Mutating a nanobody against nitrile hydratase subunit alpha

Target, nitrile hydratase subunit alpha from Pseudomonas chlororaphis: STSISTTATPSTPGERAWALFQVLKSKELIPEGYVEQLTQLMAHDWSPENGARVVAKAWVDPQFRALLLKDGTAACAQFGYTGPQGEYIVALEDTPGVKNVIVCSLCSCTNWPVLGLPPEWYKGFEFRARLVREGRTVLRELGTELPSDTVIKVWDTSAESRYLVLPQRPEGSEHMSEEQLQQLVTKDVLIGVALPRVG

Starting nanobody, numbered sequentially rather than by an antibody scheme: EVQLLESGGGLVQPGGSLRLSCAASGFFLDLYSMSWVRQAPGKGPEWVSGIAGFSDTTYYAASVKGRFTISRDNSKNTLYLQMNSLRAEDTAVYYCARIGLGGPDDPKDPRGQGTLVTVSS

Predicted starting complex, target first:
Amino acid sequence: STSISTTATPSTPGERAWALFQVLKSKELIPEGYVEQLTQLMAHDWSPENGARVVAKAWVDPQFRALLLKDGTAACAQFGYTGPQGEYIVALEDTPGVKNVIVCSLCSCTNWPVLGLPPEWYKGFEFRARLVREGRTVLRELGTELPSDTVIKVWDTSAESRYLVLPQRPEGSEHMSEEQLQQLVTKDVLIGVALPRVG
Amino acid sequence: EVQLLESGGGLVQPGGSLRLSCAASGFFLDLYSMSWVRQAPGKGPEWVSGIAGFSDTTYYAASVKGRFTISRDNSKNTLYLQMNSLRAEDTAVYYCARIGLGGPDDPKDPRGQGTLVTVSS
């Protein structure tokens, strides 16, 4: 019954407690009210909806798309999407021949400001090992079928860089507003295990 | 009650310098991305510079890179913009803003009343 989430699920208390520790462990003084405000950021402001806005903007604005692909950190900073685990952001461009997928390696595996905190299943050894070894099979099990000639590139997030996937804009979306386009981009799309789908 | 109060604007000759301040209250400055945005008379808002929450990482528009420096002092909860080598095209009302979820230049983002910088020979 363990499954990969296809929607933005609120973080759990354990996920928030771990993130709080990562932020606070180096601080000598913690002002009154600081933890409360930080918890609000983790619970509400750091979210895959942020990544969805970045992707939708890139689909409609070629100059922003170019910036995102050249300097993902600067592009996300224009939206205010900066913070822990978002200091070096690299957008991975899907093309007809290439499907990018991001694996969680240990501790701080997602781009917190853009994707939200990582759920426990995303960090699982089995998911990570299978995706590297048999990525096409894993994607198919998750409902994502790719043409046989599409190369699947798997990117490890253990380095300083944090990733988001810039998927191809889906066919049939030509008439959609930027706001409507955002709704096609889920957390699973941003990590590359799903494709954006119209209707 | 989030409040932002800009100060430090004025009249300056081309090539001169000014330092703008933005006093923040109602939130902790280091938890949020902050920006300076300017608006010249009759024009739309233009993003100038940003500073990341949780870090000293800074960002600049191409038009000001190398001349302007954004910084903050978390102990005073105050954001700064040091503007050097000022040019006539830098003339504008400068606003500090806390960047929210609606993207750059979202009018719902908290911002101050602005401070006028006039660069004139």

All structures and binding effects here are computed predictions, and experiments might show something different.

1. I99P changes a binder residue in CDR3 that rests against the target's F79 and G80. Is predicted binding enhanced in this mutant? Yes, it is enhanced over the starting design, and I99P is carried forward. P99 keeps the contact with G80 but loses the one with F79, so the contacts do not explain the gain. Proline restricts the backbone and may help set the shape of the loop.

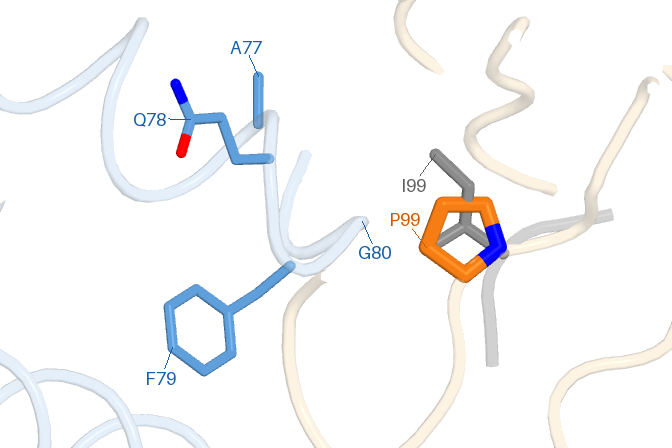
Close-up of I99P, with the old side chain in gray, the new one in orange and target residues A77, Q78, F79 and G80 in blue. Throughout, dashed lines are the polar contacts of just the one model drawn; the description keeps to bonds found in a majority of the models.

2. P99I/D109Q replaces the binder's proline, which touches target G80, and a CDR3 aspartate with no lasting target contact. Is modelled binding gained or reduced? Neither; it is about unchanged, and the best design so far stands. I99 again meets target F79 and G80, while Q109 finds no steady partner. Elsewhere, binder W47 and Y59 gain packing, and binder G53 and L101 each lose a backbone hydrogen bond. D109Q may offset the loss of the proline, but it is not tested alone.

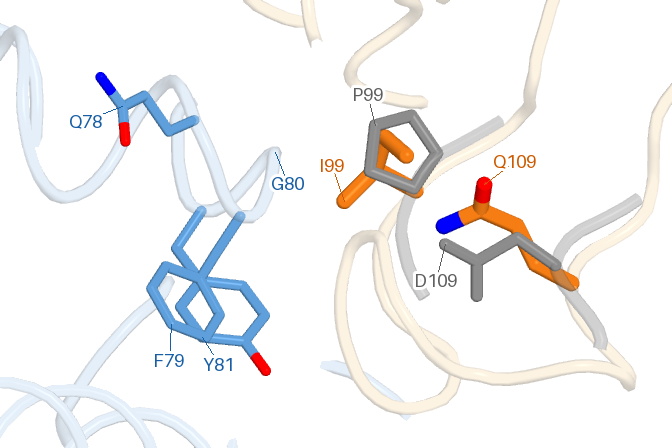
Close-up of P99I/D109Q with target residues Q78, F79, G80 and Y81.

3. F54L/S55T alters two neighbors in the binder's CDR2. F54 lies against target V23, L38, L41, W46, G83 and P84, whereas S55 has no stable contact. How does this mutant stack up against the best design so far on predicted binding? It comes out ahead, and both mutations are kept. L54 covers a smaller hydrophobic patch made of V23, W46 and P84. T55 packs against target G83, P84 and E87 and hydrogen-bonds to E87, as binder T57 now does too. Leucine may fit the patch more comfortably while threonine engages its polar edge, though this mutant cannot separate their effects.

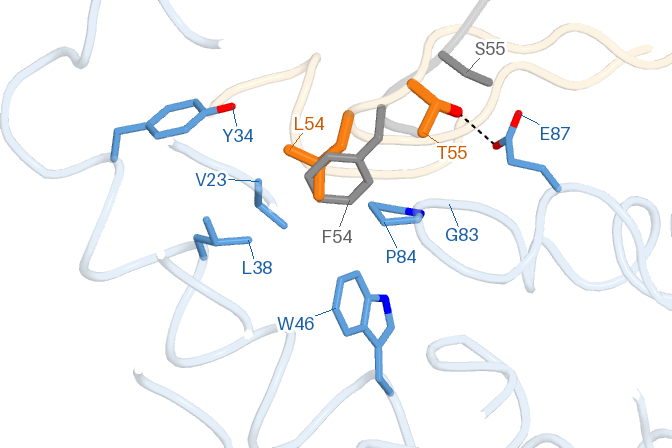
Close-up of F54L/S55T with target residues V23, Y34, L38, W46, G83, P84 and E87.

4. L29I changes a binder leucine in CDR1 that makes no consistent contact with the target. Before it goes on an order sheet, is it expected to hurt binding? No, it is essentially neutral, and L29 stays. I29 has no steady contact either, so exchanging these similar hydrophobic side chains probably leaves the binding surface much as it was.

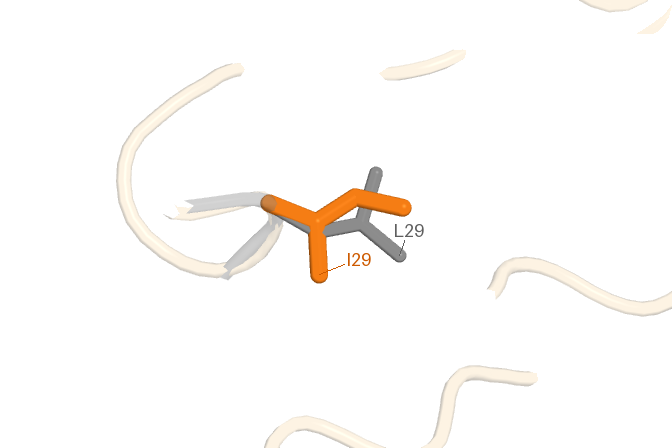
Close-up of L29I, with no target residue near enough to be drawn.

5. L54F restores phenylalanine where the binder's leucine touches target V23, W46 and P84, this time with T55 present. Does it affect predicted binding? It seems to: binding weakens greatly, and L54 is retained. The ring reaches target L38 and G83 as well, but binder T55 loses its packing against G83 and P84, and binder S33 loses its hydrogen bond to the backbone of target T82. The larger side chain probably displaces its neighbors. With T55 in place, leucine is clearly preferred even though it touches less of the target.

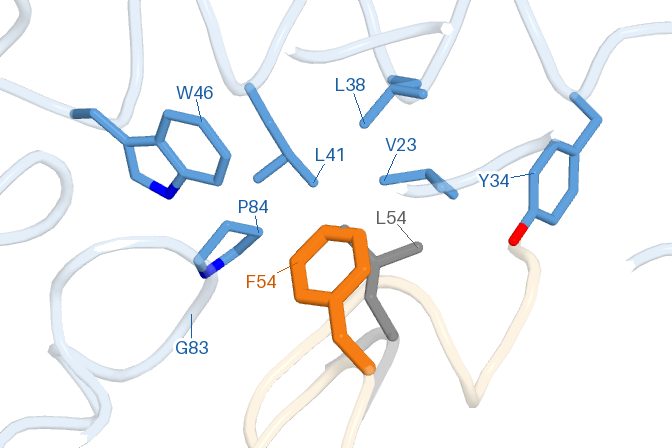
Close-up of L54F with target residues V23, Y34, L38, L41, W46, G83 and P84.

6. S33N lengthens a serine in the binder's CDR1 that sits against target G80 and hydrogen-bonds to the backbones of G80 and T82 and to the T82 side chain. Does the mutant gain or lose predicted affinity compared with the best design so far? It loses a great deal and is set aside. N33 keeps those bonds and adds packing against T82, yet binder T55 and T57 both lose their hydrogen bonds to target E87. A plausible reading is that making room for the amide shifts CDR2 out of position.

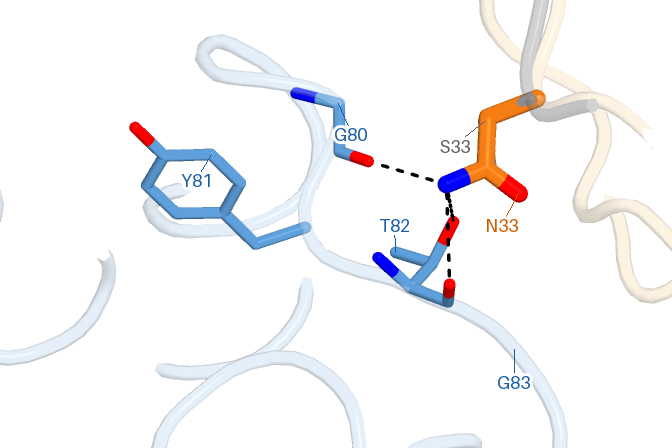
Close-up of S33N with target residues G80, Y81, T82 and G83.

7. S33N/L54F changes both the binder serine that bonds to target G80 and T82 and the leucine that meets target V23, W46 and P84. Is computed binding enhanced by the pair? No, it is sharply diminished, and neither mutation is kept. The mutant cannot be placed reliably on the target, so its contacts are unknown. Each mutation is unfavorable alone, and there is no sign that one compensates for the other.

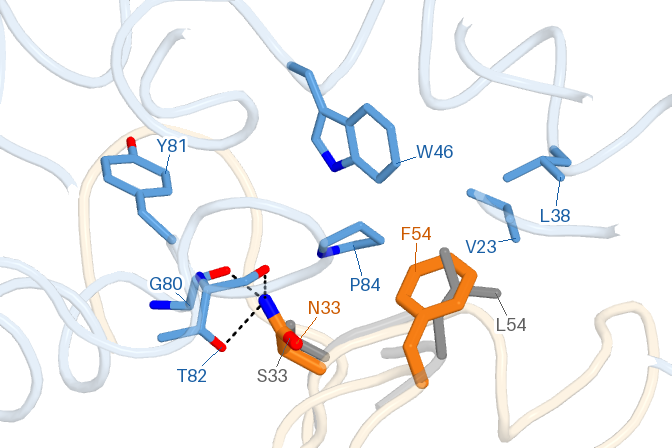
Close-up of S33N/L54F with target residues V23, L38, W46, G80, Y81, T82 and P84.

8. L54W puts the largest aromatic side chain where the binder's leucine contacts target V23, W46 and P84. Is predicted binding gained or reduced? It is much reduced, so leucine stays. W54 touches target V23, G83, P84 and E87 and hydrogen-bonds to E87, but no longer meets W46. In CDR1, binder D30 loses its salt bridge to target K27, and binder S33 its bond to the backbone of target G80. As with phenylalanine, the ring seems too bulky to fit without disturbing nearby contacts.

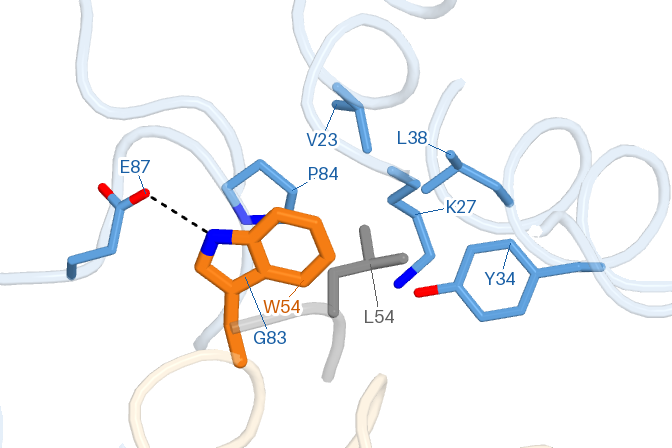
Close-up of L54W with target residues V23, K27, Y34, L38, G83, P84 and E87.

9. D105G removes an acidic side chain from the binder's CDR3, one with no steady partner on the target. Where does this mutant stand against the best design so far on modelled binding? Ahead of it, and D105G is carried forward. G105 has no steady partner either, so direct contacts offer no explanation. Glycine may let the loop turn more easily, or removing the negative charge may help.

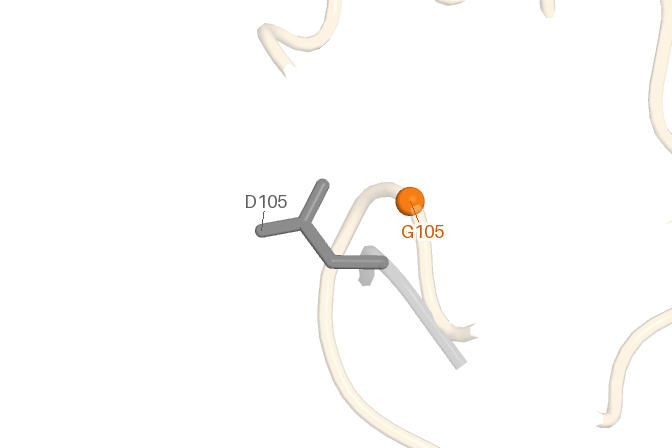
Close-up of D105G, with no target residue within drawing range.

10. G53Y adds a large ring at a binder glycine in CDR2 that only grazes target T82, G83 and P84. Would someone ordering this mutant have to expect weaker binding? Yes, predicted binding suffers badly, and G53 is retained. Y53 presses against those residues and also target W46 and P113. Meanwhile, binder A52, L54 and T55 lose their packing against target T82, W46 and E87, respectively. Glycine probably lets the loop lie close to the target, while tyrosine makes its contacts at its neighbors' expense.

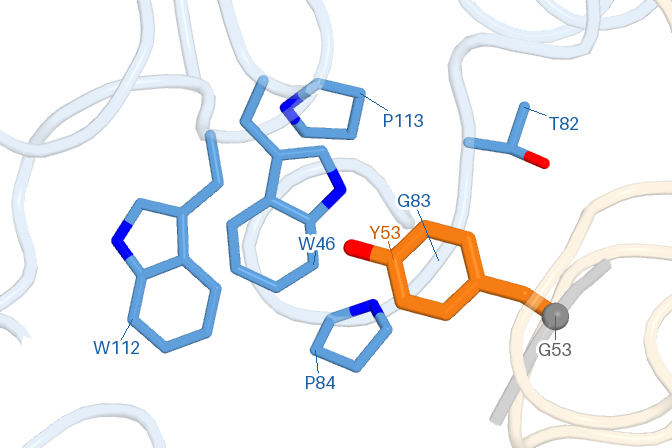
Close-up of G53Y with target residues W46, T82, G83, P84, W112 and P113.

11. G26Y adds the same ring at a binder glycine in CDR1 that just brushes target Q37. Does it affect how the nanobody is predicted to bind? It seems to: binding improves, and G26Y is kept. Y26 itself still only brushes Q37, but in CDR3 the backbone of binder G100 gains hydrogen bonds to target Y81 and the backbone of F79. The benefit may therefore be indirect, through a small change in how the loops settle on the target.

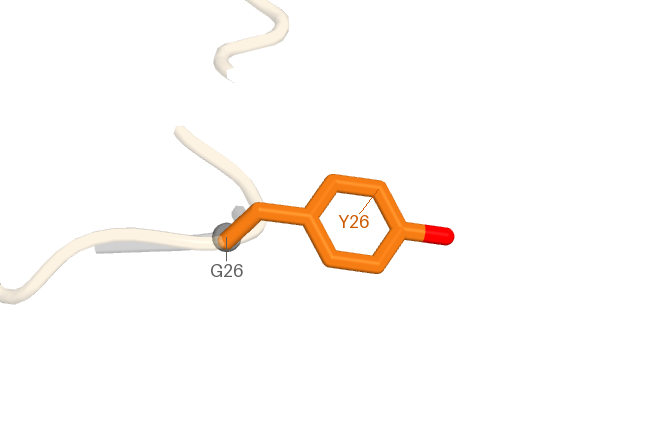
Close-up of G26Y, with no target residue close enough to appear.

12. L54R brings a positive charge to the binder position that nestles against target V23, W46 and P84. Does the mutant gain or lose computed affinity relative to the best design so far? It loses heavily, and L54 remains. No dependable bound arrangement emerges, so new contacts cannot be described. Arginine is long and its charge is costly to bury, which fits the idea that this patch prefers a compact hydrophobic side chain.

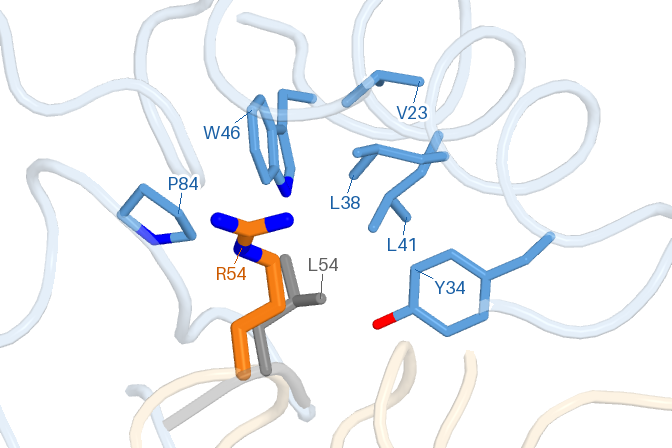
Close-up of L54R with target residues V23, Y34, L38, L41, W46 and P84.

13. F28E replaces a ring in the binder's CDR1 that lies across target P31, G33, Y34 and Q37, at a position whose backbone hydrogen-bonds to Q37. Is predicted binding enhanced? No, it is greatly diminished, and F28 stays. E28 preserves the backbone bond and contacts P31, Y34 and Q37, but not G33. The salt bridge from binder D30 to target K27 also disappears, as does some CDR2 packing. A flexible, charged glutamate is probably a poor substitute for a broad nonpolar face on this surface.

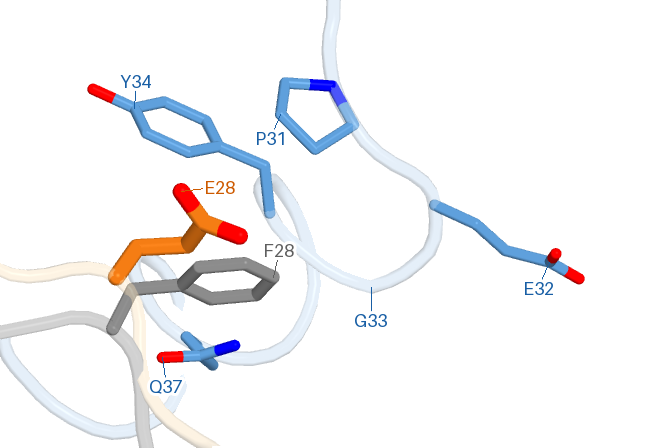
Close-up of F28E with target residues P31, E32, G33, Y34 and Q37.

14. D30I/Y59R alters two binder loops. D30 in CDR1 forms a salt bridge with target K27 and both touches and hydrogen-bonds to Y34, while Y59 in CDR2 leans on target T73, A77 and T82. Is modelled binding gained or reduced? It is strongly reduced, and the pair is dropped. I30 hardly reaches Y34 and cannot make either polar interaction. R59 forms a salt bridge with target D71 and packs against T73, A74 and A77. The new salt bridge apparently fails to cover the losses, but either mutation or both could be responsible.

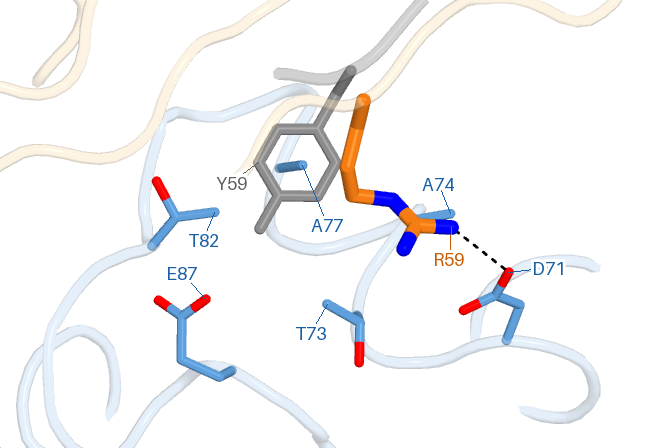
Close-up of Y59R with target residues D71, T73, A74, A77, T82 and E87.

15. T55R replaces the binder threonine that contacts target G83, P84 and E87 and hydrogen-bonds to E87. How does its predicted binding compare with that of the best design so far? It is roughly level, so T55 stays. R55 still rests on G83 and P84 and forms a salt bridge with E87, but hydrogen bonds from binder T57 to E87 and from binder S33 to the target's T82 backbone are lost. The gains and losses may simply cancel.

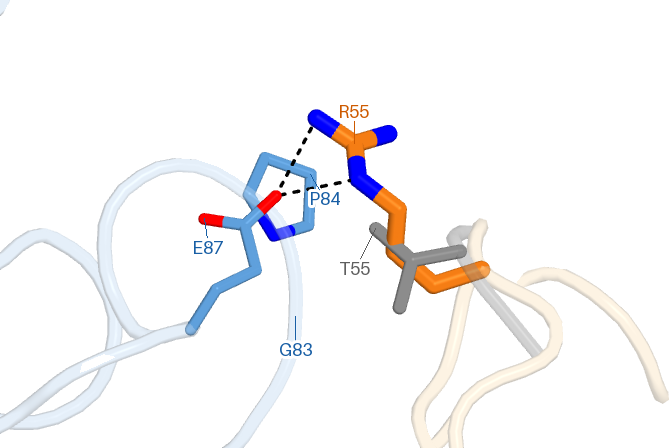
Close-up of T55R with target residues G83, P84 and E87.

16. F27S removes a ring in the binder's CDR1 that makes only glancing contact with target Q37. Before it is ordered, is there a predicted cost to binding? No, it is essentially neutral, and the mutation is not adopted. S27 is just as marginal at the interface. Binder F28 loses its backbone bond to Q37, while binder Y32 gains packing and a hydrogen bond there. Unlike its neighbor F28, F27 seems to contribute little to the binding surface.

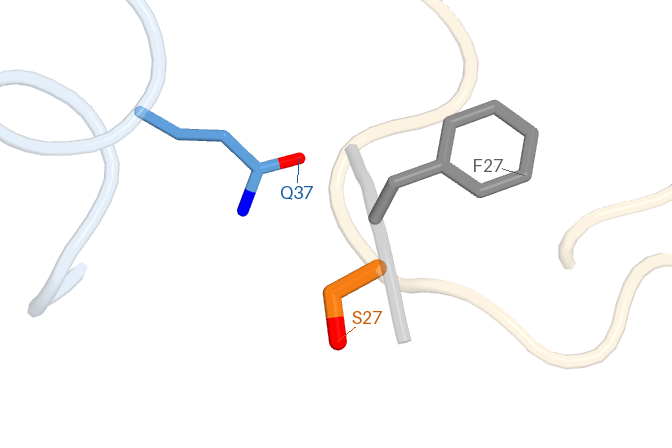
Close-up of F27S with target residue Q37.

17. P99N replaces the binder's CDR3 proline, which in the best design so far touches both F79 and G80 of the target. Does it affect computed binding? It doesn't appear to, and P99 is retained. N99 only skims those residues, but binder W47, Y59 and L101 gain hydrogen bonds to target A77, E87 and Q78, respectively. These may balance losses elsewhere, including the salt bridge between binder D30 and target K27. Proline does not seem essential here.

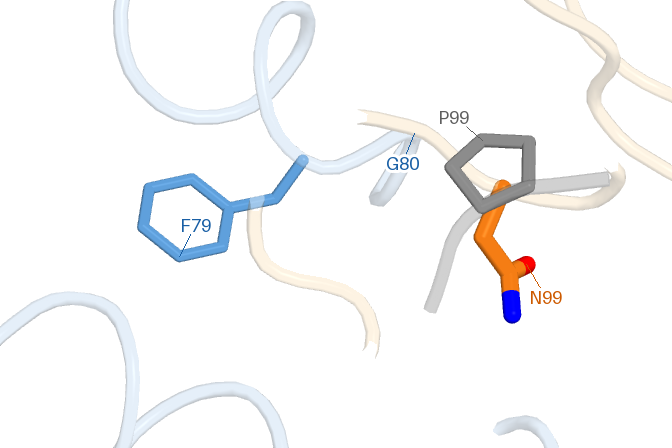
Close-up of P99N with target residues F79 and G80.

The best design overall carries G26Y/F54L/S55T/I99P/D105G. It is predicted to bind far better than the starting nanobody, and its interface is modelled with confidence.

Final sequence: EVQLLESGGGLVQPGGSLRLSCAASYFFLDLYSMSWVRQAPGKGPEWVSGIAGLTDTTYYAASVKGRFTISRDNSKNTLYLQMNSLRAEDTAVYYCARPGLGGPGDPKDPRGQGTLVTVSS

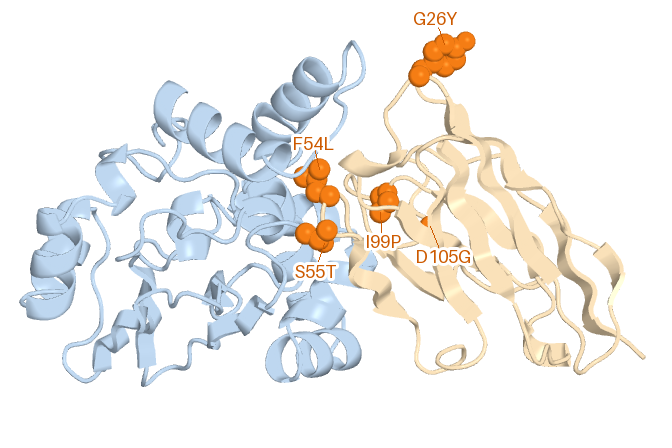
The whole final complex, with the target in pale blue, the binder in pale orange and the side chains that differ from the start as orange spheres.

Against this target, the predictions favor a close fit by CDR1 and CDR2. Binder position 54 does best with leucine against target V23, W46 and P84, and far worse with phenylalanine, tryptophan or arginine. The small binder residues S33 and G53 suit the target loop from G80 to P84, where the larger replacements tried add contacts of their own but disrupt others. Binder position 55 accepts threonine or arginine, both able to engage target E87. The aromatic binder residue F28 is favored over glutamate against target P31 and Y34. Binder D30 and Y59 are worth keeping, although they are tested only together and the D30 salt bridge can be lost without a net penalty.

In CDR3, the modelled interface uses packing from binder P99 and P104 along target Q78 to G80, with backbone hydrogen bonds from binder G100 to target R53, F79 and Y81 and from binder L101 to R53. Position 99 tolerates some variety, and the predictions favor binder Y26 and G105 for reasons that appear indirect. Above all, they argue against extra bulk at binder positions 33, 53 and 54, and against putting charge on the hydrophobic contacts at 28 and 54.